# A minibinder at the strand edge and helices of an anti-anti-sigma factor

Target, a Pseudokineococcus anti-anti-sigma factor or possibly one domain of it: MGGVSDLGRPGSAPDEGTPVAPHEVAASHDGPLPSLEVVTADDGTGTLFLRGEVDLHAVETAGPDLDERLRTVATVHSGDVTFIDSMGLHCLITAAVAARGRQEKVRLVRPSRPVVQMLEITAMSDFFAVED

Starting binder, 88 residues: PRRRRYRAAAERLGRPPRFTENSPAPLSLAQLERILRSAGLDVSDLEFDYEDEENERFVYEVELEDGTILQVFKLKKKEIFNLGVYAN

In silico complex, binder last:
């Protein structure tokens, strides 16, 4: 009864490695991951995942009330973004503005090159706390 | 401008990026110019790539220092823009 091995319990793909926290856990389920997803913790804090092509289609697929969910975001994972446009930037800005209203900066974890460059060319980098 | 560039972009995205006059956060010419200037660019640095007849827009590009591509989409019939970045 006791002593059940749970080595496979976490289901983490990189068992030997250091798991990427929310990105791996939130996305460990089957199938293609959505391009834009807000995962809400029990305390109401949001984590925004951006993946692949982040455009109007991604925004529309995330469903209604997205702006409300974005306003809860404290952390963004965008390391898998291959394309981002003004529609995707709008989502980042919505999160950053709401966090600024709370006197916080959104944490931007390991952003991909397209995300970094979009923020640089639009002069929005300083609204985020970029982390490795 | 060549069809080759259009096909390559579509293949990378699996579909052309969606953009209409009713999209949230459309850019005016003035806003585009301001963004480009903050990046040390101006509209004359954009190279015409192709005309997307199906979506009624013109597509322009410029390569950034880190090798990423800045794309600018302009609706044919209005001075409304979308701006995107992808890794080459």
């Amino acid at each position: 009864m006791g002593g059940v091995s749970d080595l496979g319990r976490p289901g983490s793909a990189p068992d030997e490695g250091t798991p990427v926290a929310p990105h791996e856990v939130a996305a460990s389920h089957d199938g293609p991951l959505p391009s834009l997803e807000v995962v809400t913790a029990d305390d109401g804090t949001g984590t925004l995942f951006l993946r692949g092509e982040v455009d109007l289609h991604a925004v529309e697929t995330a469903g209604p009330d997205l702006d409300e969910r974005l306003r809860t975001v404290a952390t963004v994972h965008s390391g898998d973004v291959t394309f981002i446009d003004s529609m995707g930037l709008h989502c980042l800005i919505t999160a950053a503005v709401a966090a600024r209203g709370r006197q916080e900066k959104v944490r931007l974890v390991r952003p991909s090159r397209p995300v970094v460059q979009m923020l640089e060319i639009t002069a929005m980098s300083d609204f985020f706390a970029v982390e490795d | 401008p060549r069809r080759r560039r259009y096909r390559a972009a579509a293949e990378r995205l699996g579909r052309p990026p969606r953009f209409t006059e009713n999209s949230p956060a459309p850019l005016s010419l003035a806003q585009l110019e301001r963004i480009l200037r903050s990046a040390g660019l101006d509209v004359s640095d954009l190279e015409f790539d192709y005309e997307d007849e199906e979506n009624e827009r013109f597509v322009y590009e410029v390569e950034l220092e880190d090798g990423t591509i800045l794309q600018v989409f302009k609706l044919k019939k209005k001075e409304i823009f979308n701006l995107g970045v992808y890794a080459n």

The site centered on an exposed target strand, F83 to D85. Beside it lay one helical surface bearing M87 and H90, another running from R113 to T122, and an acidic loop with E53 and D55. The binder paired its fourth strand with the target's through backbone hydrogen bonds from L83, V85 and A87, rested its first helix on target I121, and draped a long loop over the acidic patch and M87.

All effects described here were calculated at the interfaces of predicted structures, and nothing was measured. Each variant was compared with its parent, the best design up to that point.

## The paired strand and its surroundings

L64->Y/L70->S/L83->T was computed to be strongly unfavorable. In the parent, these binder leucines lay against target Q117, I121 and M118, respectively. The variant had no reliable docked structure, but the smaller, polar serine and threonine plausibly gave poorer cover to the nonpolar I121 and M118.

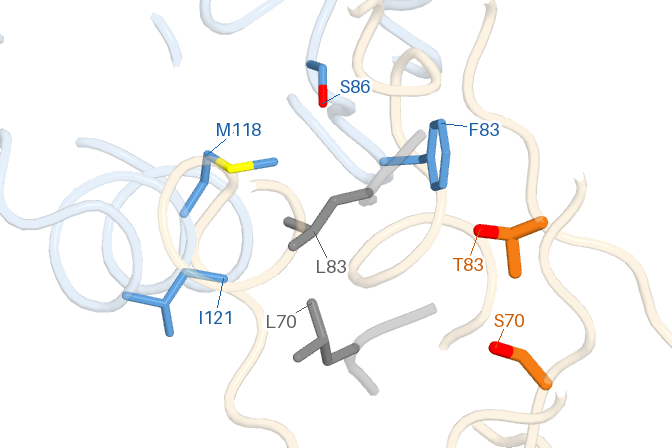
L83->T and L70->S overlaid on the parent's pose near target F83, S86, M118 and I121, with old side chains gray, new ones orange and target residues blue. The close-ups each come from a single predicted structure, whose polar contacts are dashed; a bond that most other predictions lack is treated as absent in the text.

Predicted binding was greatly reduced by L13->I/R15->Q/S38->D/G84->K, and the binder could not be placed with confidence. Binder L13 had touched target E53 and F83, while R15 had formed salt bridges to target E53 and D55 that neutral glutamine cannot make. Aspartate put a negative charge where binder S38 had hydrogen-bonded to the backbone of target I121, and lysine added bulk within the paired strand. Any of these could have contributed.

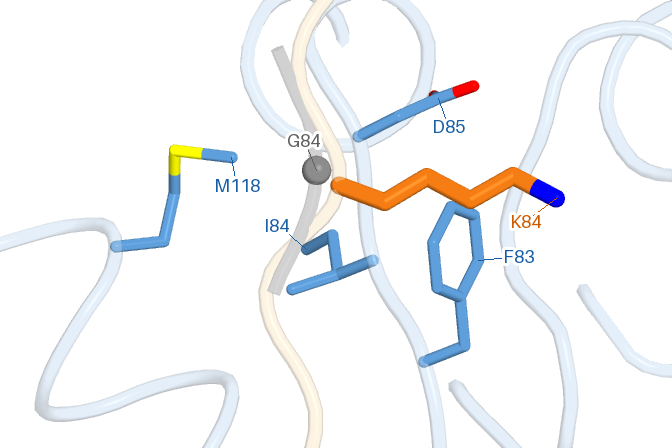
G84->K overlaid on the parent's pose beside target F83, I84, D85 and M118.

With G14->I/G84->Q, predicted binding again fell sharply and the pose was uncertain. Binder G14 had only grazed target E53, and G84 had sat lightly against target F83 to D85 and M118. Glycine fits tight spaces and unusual backbone angles, so either position may have been unable to accommodate a large side chain.

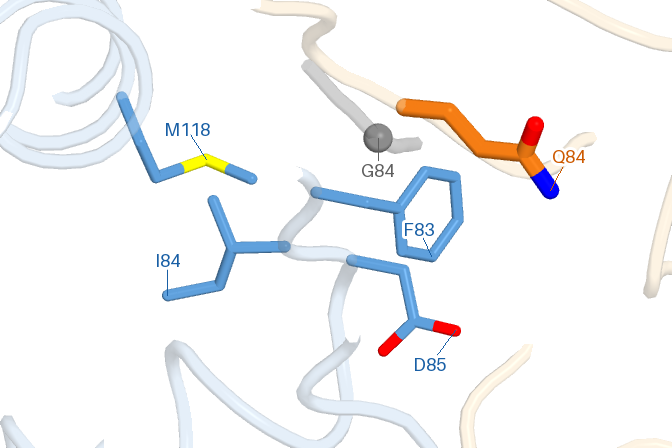
G84->Q beside target F83, I84, D85 and M118.

## The helical surfaces around target H90 and I121

A25->F/S38->R/A39->Q was computed to be favorable and became the parent. Binder A25 had reached only target H90, whereas phenylalanine spread across S86, L89, H90, I93 and M124. Binder R38 kept the hydrogen bond to the backbone of target I121, and Q39 still lay against that residue. Binder P24 gained a backbone hydrogen bond to target S86, although R15 lost its salt bridge to target D55. Covering a largely nonpolar patch with an aromatic ring was the likeliest benefit, though it was not tested alone.

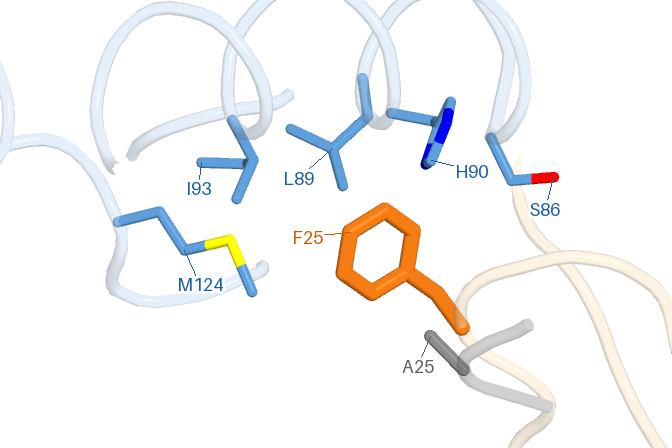
A25->F among target S86, L89, H90, I93 and M124, with the old binder overlaid on the new pose.

P17->A/R38->N/Y86->L/A87->D brought a large reduction in predicted binding, leaving no trustworthy pose. Binder P17 had made little contact, but R38 had bonded to target I121, Y86 had lain on target F83, and A87 had paired with target T82 while touching P114. Losing the aromatic contact and placing a charge beside proline may have loosened this end of the strand.

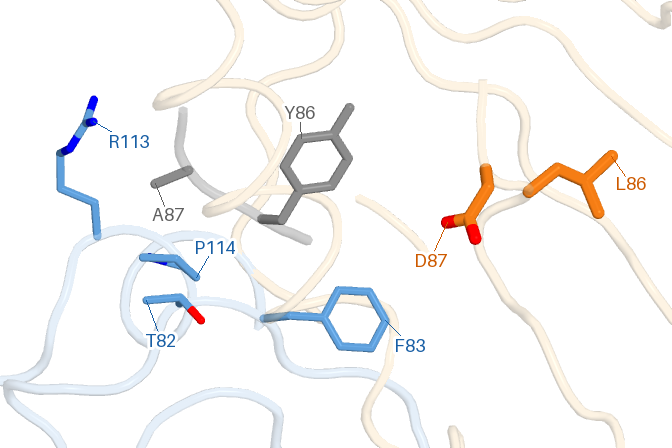
A87->D and Y86->L overlaid on the parent's pose near target T82, F83, R113 and P114.

The computed effect of R12->K/F25->M/L64->Y/D66->G was highly unfavorable. Binder M25 retained only target L89 and H90 from the patch that phenylalanine had covered. Binder G66 kept its backbone hydrogen bond to target R113 but lost aspartate's bond to Q117. Binder Y64 did extend to target I121, and K12 brushed target E53, but these gains apparently could not offset the losses.

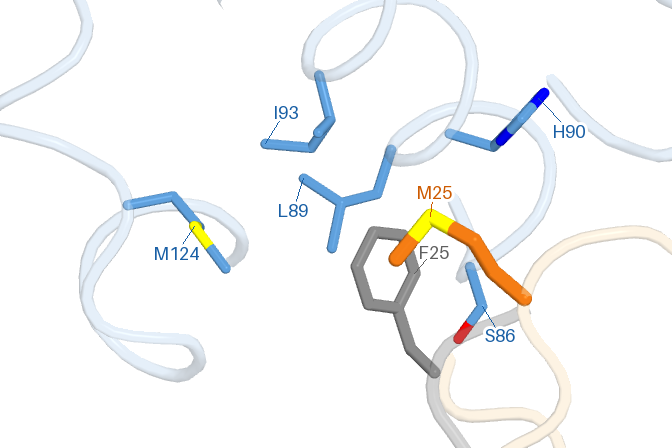
F25->M near target S86, L89, H90, I93 and M124.

Predicted binding was improved by L13->A/I35->L, and both substitutions were carried forward. Binder position 13 had no stable target contact before or after, and L35 rested on target I121 as isoleucine had. Elsewhere, binder Y6 gained contact with target E53, and L70 with target I121. Leucine may have let the binder's helix settle better, but the contacts at the substituted positions did not explain the gain.

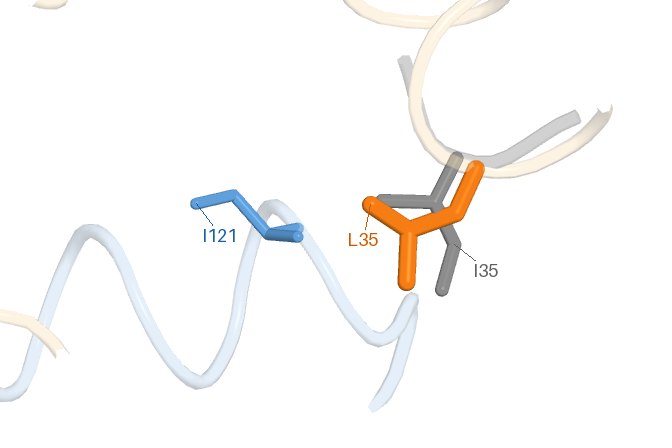
I35->L against target I121.

F25->W/Q39->W/L70->V/V85->I reduced predicted binding. Binder W25 lay on target M87 and H90 and missed L89, I93 and M124, suggesting that the larger ring fitted that patch poorly. The shorter binder V70 lost target I121. Binder W39 added target Q117 and E120, and I85 added Q117 while keeping its strand pairing, so a wider reach in some places did not make a better design.

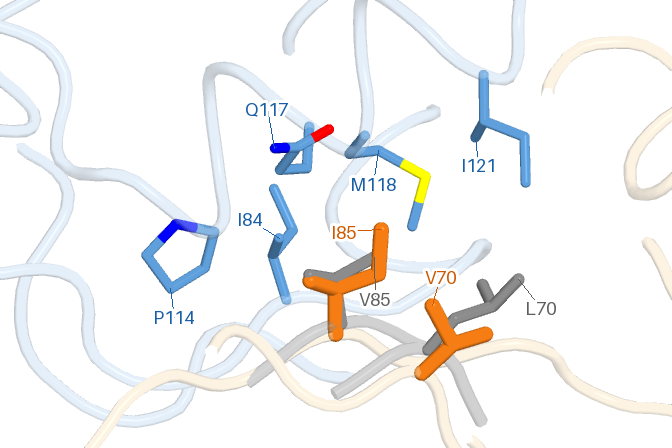
V85->I and L70->V near target I84, P114, Q117, M118 and I121.

A9->S/F25->A/L83->A was also computed to be unfavorable. The binder shifted, and A25 touched only target H90, giving up the rest of the phenylalanine's patch. Binder A83 made a backbone hydrogen bond to target S86, where leucine had been only loosely engaged in this parent, and S9 lost a faint contact with target E53. Uncovering the nonpolar patch was a likely cost.

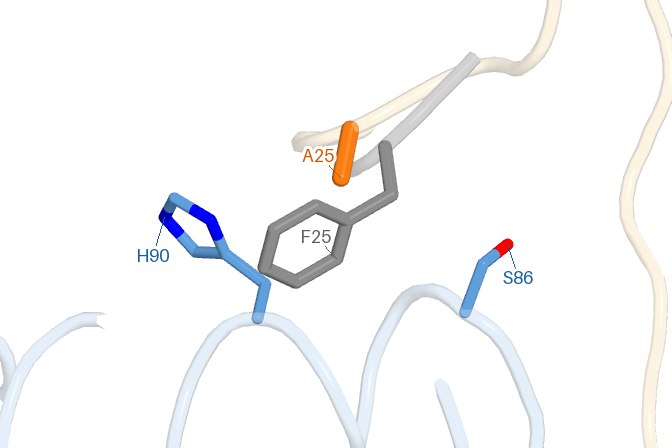
F25->A near target S86 and H90, with the old binder overlaid on the new pose.

## The rim near target S86 and R113

For F25->G/N82->F, predicted binding was severely reduced, and no dependable complex emerged. Glycine removed the binder side chain that had covered target L89, H90, I93 and M124. Phenylalanine at binder position 82 could not reproduce asparagine's hydrogen bond to target S86. This variant alone could not separate the two effects.

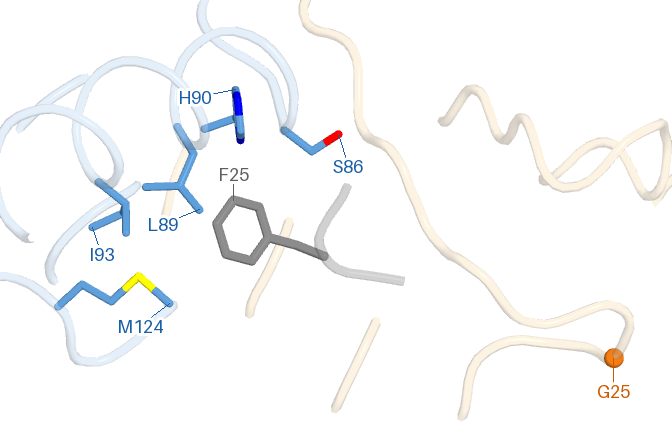
F25->G overlaid on the parent's pose near target S86, L89, H90, I93 and M124.

E11->R/L29->F/G67->E/N82->F improved predicted binding and became the new parent. Binder G67 had scarcely reached target R113, but glutamate formed a salt bridge with it, a reasonable source of the gain. Binder F82 replaced the hydrogen bond to target S86 with packing, and the neighboring L83 gained a backbone hydrogen bond to that serine as P24 lost one. Binder positions 11 and 29 had no lasting target contact in either form. Since N82->F was tolerated here, F25->G became the likelier cause of the preceding loss.

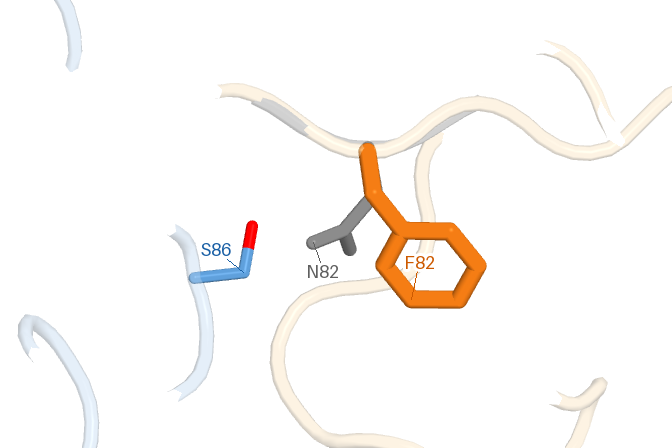
N82->F beside target S86, with the old binder overlaid on the new pose.

The variant R4->Q/A10->T/R18->L/F82->L was computed to be unfavorable, and its pose moved. Binder L82 only skimmed target S86, perhaps because it lacked the ring's broad face. Binder L18 lost arginine's faint contact with target L56, T10 just reached target D55, and position 4 stayed off the interface. Binder F19 also lost its contact with target D85.

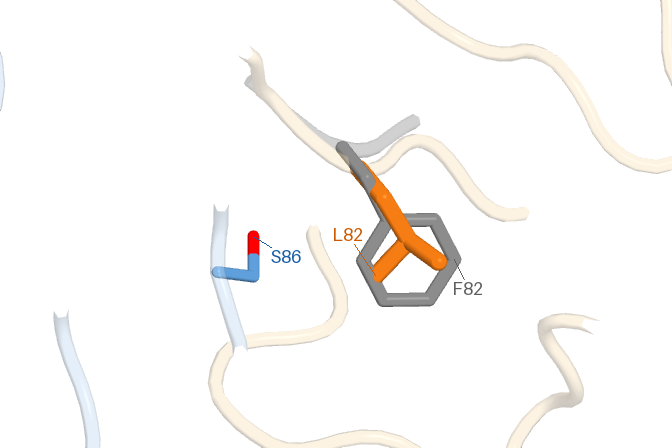
F82->L beside target S86.

Predicted binding dropped with R18->M/K74->Q/G84->A. Binder M18 rested more firmly on target L56, A84 gained packing against target F83 and D85, and position 74 remained out of contact. However, binder D66 stopped packing against target R113, and F82 against target S86. Even a methyl group at binder position 84 may have displaced its neighbors, consistent with the lysine and glutamine variants, although this position was never changed alone.

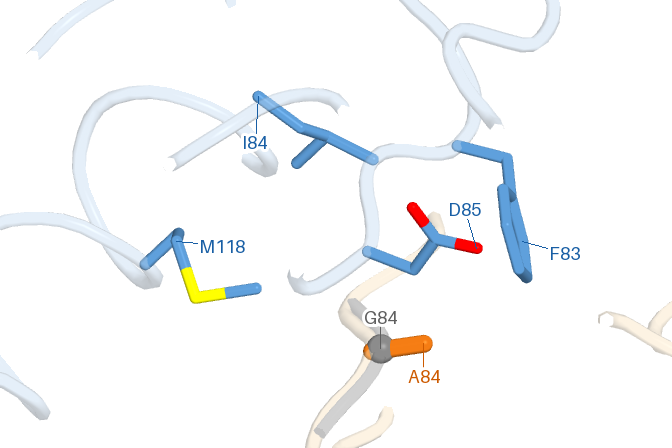
G84->A beside target F83, I84, D85 and M118.

A10->G/P17->L/R38->S left predicted binding essentially unchanged, so the parent was retained. In a shifted pose, binder L17 lay against target L56 and H57, where proline had made only glancing contact. Binder S38 gave up the packing that arginine made on target A123 in this parent, and L64 lost target I121. Binder position 10 had no stable contact either way. The gains and losses may have canceled.

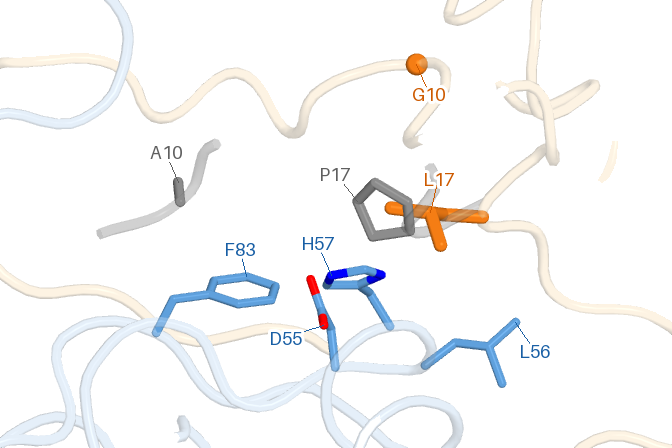
P17->L and A10->G near target D55, L56, H57 and F83.

## The binder's loops and their neighbors

R38->K/D49->Y/E67->G was computed to be very unfavorable, with no credible pose. Binder R38 had lain on target A123, D49 had been off the interface, and E67 had formed the salt bridge to target R113 that glycine cannot make. Earlier parents had docked with G67, however, so that loss was probably not the whole explanation.

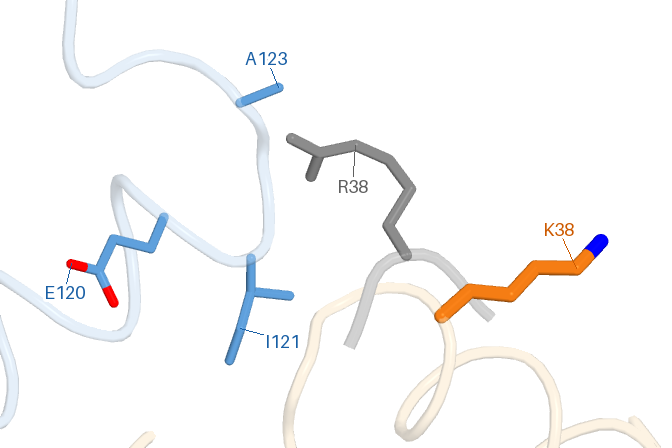
R38->K overlaid on the parent's pose near target E120, I121 and A123.

A steep reduction in predicted binding followed A9->R/F25->G/L27->Y. Binder positions 9 and 27 had no stable target contact before or after, while G25 lost all of phenylalanine's packing on target L89, H90, I93 and M124. The pose shifted, and binder F19 and P24 left target D85 and M87, suggesting that the ring had anchored the surrounding loop.

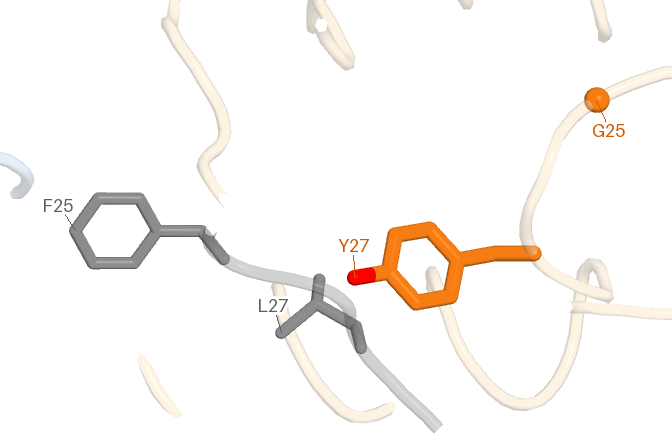
F25->G and L27->Y, with the old binder overlaid on the new pose and no target residue near enough to draw.

F25->G/L46->M/E79->N/F81->Y likewise reduced predicted binding greatly, and its placement was unreliable. Of these binder positions, only F25 had been in stable contact with the target. Exposure of the patch around target L89 and I93 was again the simplest explanation, though the other substitutions could have affected the binder's fold.

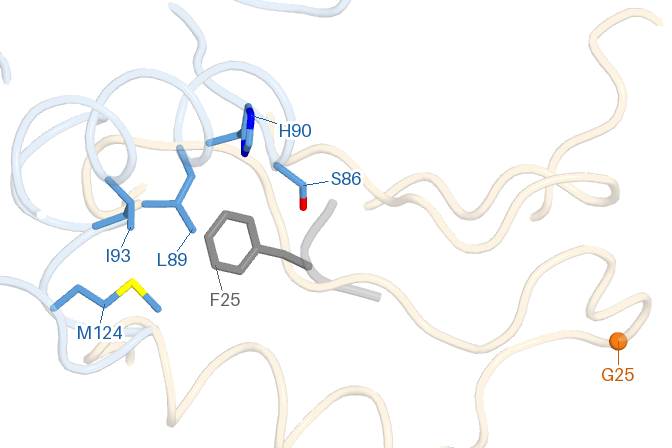
F25->G overlaid on the parent's pose beside target S86, L89, H90, I93 and M124.

R12->E/L83->G was computed to be strongly unfavorable and gave no convincing docked structure. In this parent, binder R12 formed salt bridges with target E53 and D55, which glutamate would be expected to repel. Binder L83 hydrogen-bonded through its backbone to target S86 and lay on M118. Glycine removed that nonpolar side chain and probably made the strand more flexible.

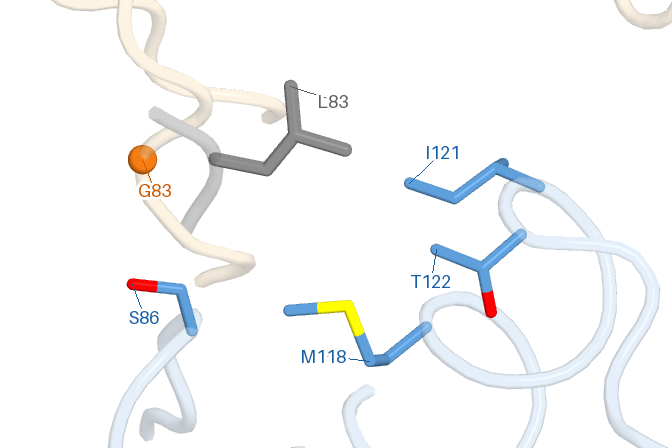
L83->G overlaid on the parent's pose near target S86, M118, I121 and T122.

## What the target wants from a binder

The best design carried A25->F/S38->R/A39->Q, L13->A/I35->L and E11->R/L29->F/G67->E/N82->F. Its modelled interface was confident, and its predicted binding was greatly improved over the start.

Final binder: PRRRRYRAAARRAGRPPRFTENSPFPLSFAQLERLLRRQGLDVSDLEFDYEDEENERFVYEVELEDETILQVFKLKKKEIFFLGVYAN

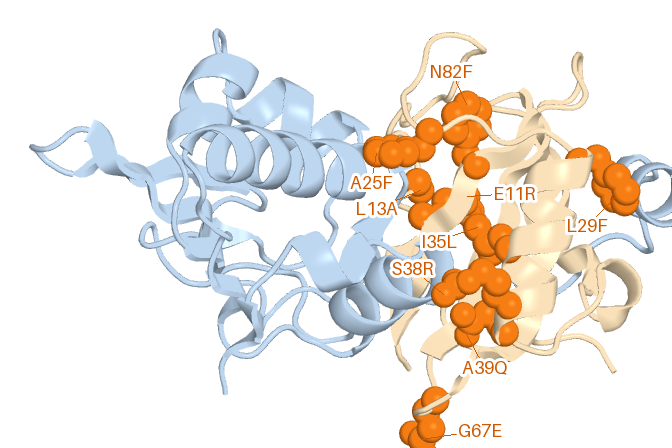
The whole final complex, with the target pale blue, the binder pale orange and side chains that differ from the start as orange spheres.

Because substitutions always came in groups, each preference remained an inference. The predictions favored a binder strand paired through L83, V85 and A87 with target S86, I84 and T82, presenting nonpolar side chains to target M118 and P114. They favored glycine at binder position 84, with aromatic F82 and Y86 against target S86 and F83.

The most consistent preference was for binder F25 on target L89, H90, I93 and M124, since every variant that replaced it had weaker predicted binding. Around target I121, the predictions favored binder L35, L64 and Q39, while position 38 accepted arginine or serine. At the rim they favored complementary charge, with binder R12 facing target E53 and D55, and binder E67, beside D66, facing target R113.

The predictions argued against smaller, more flexible or bulkier replacements for binder F25, any side chain at 84, smaller residues in place of L70 or L83, and negative charge facing the target's acidic loop.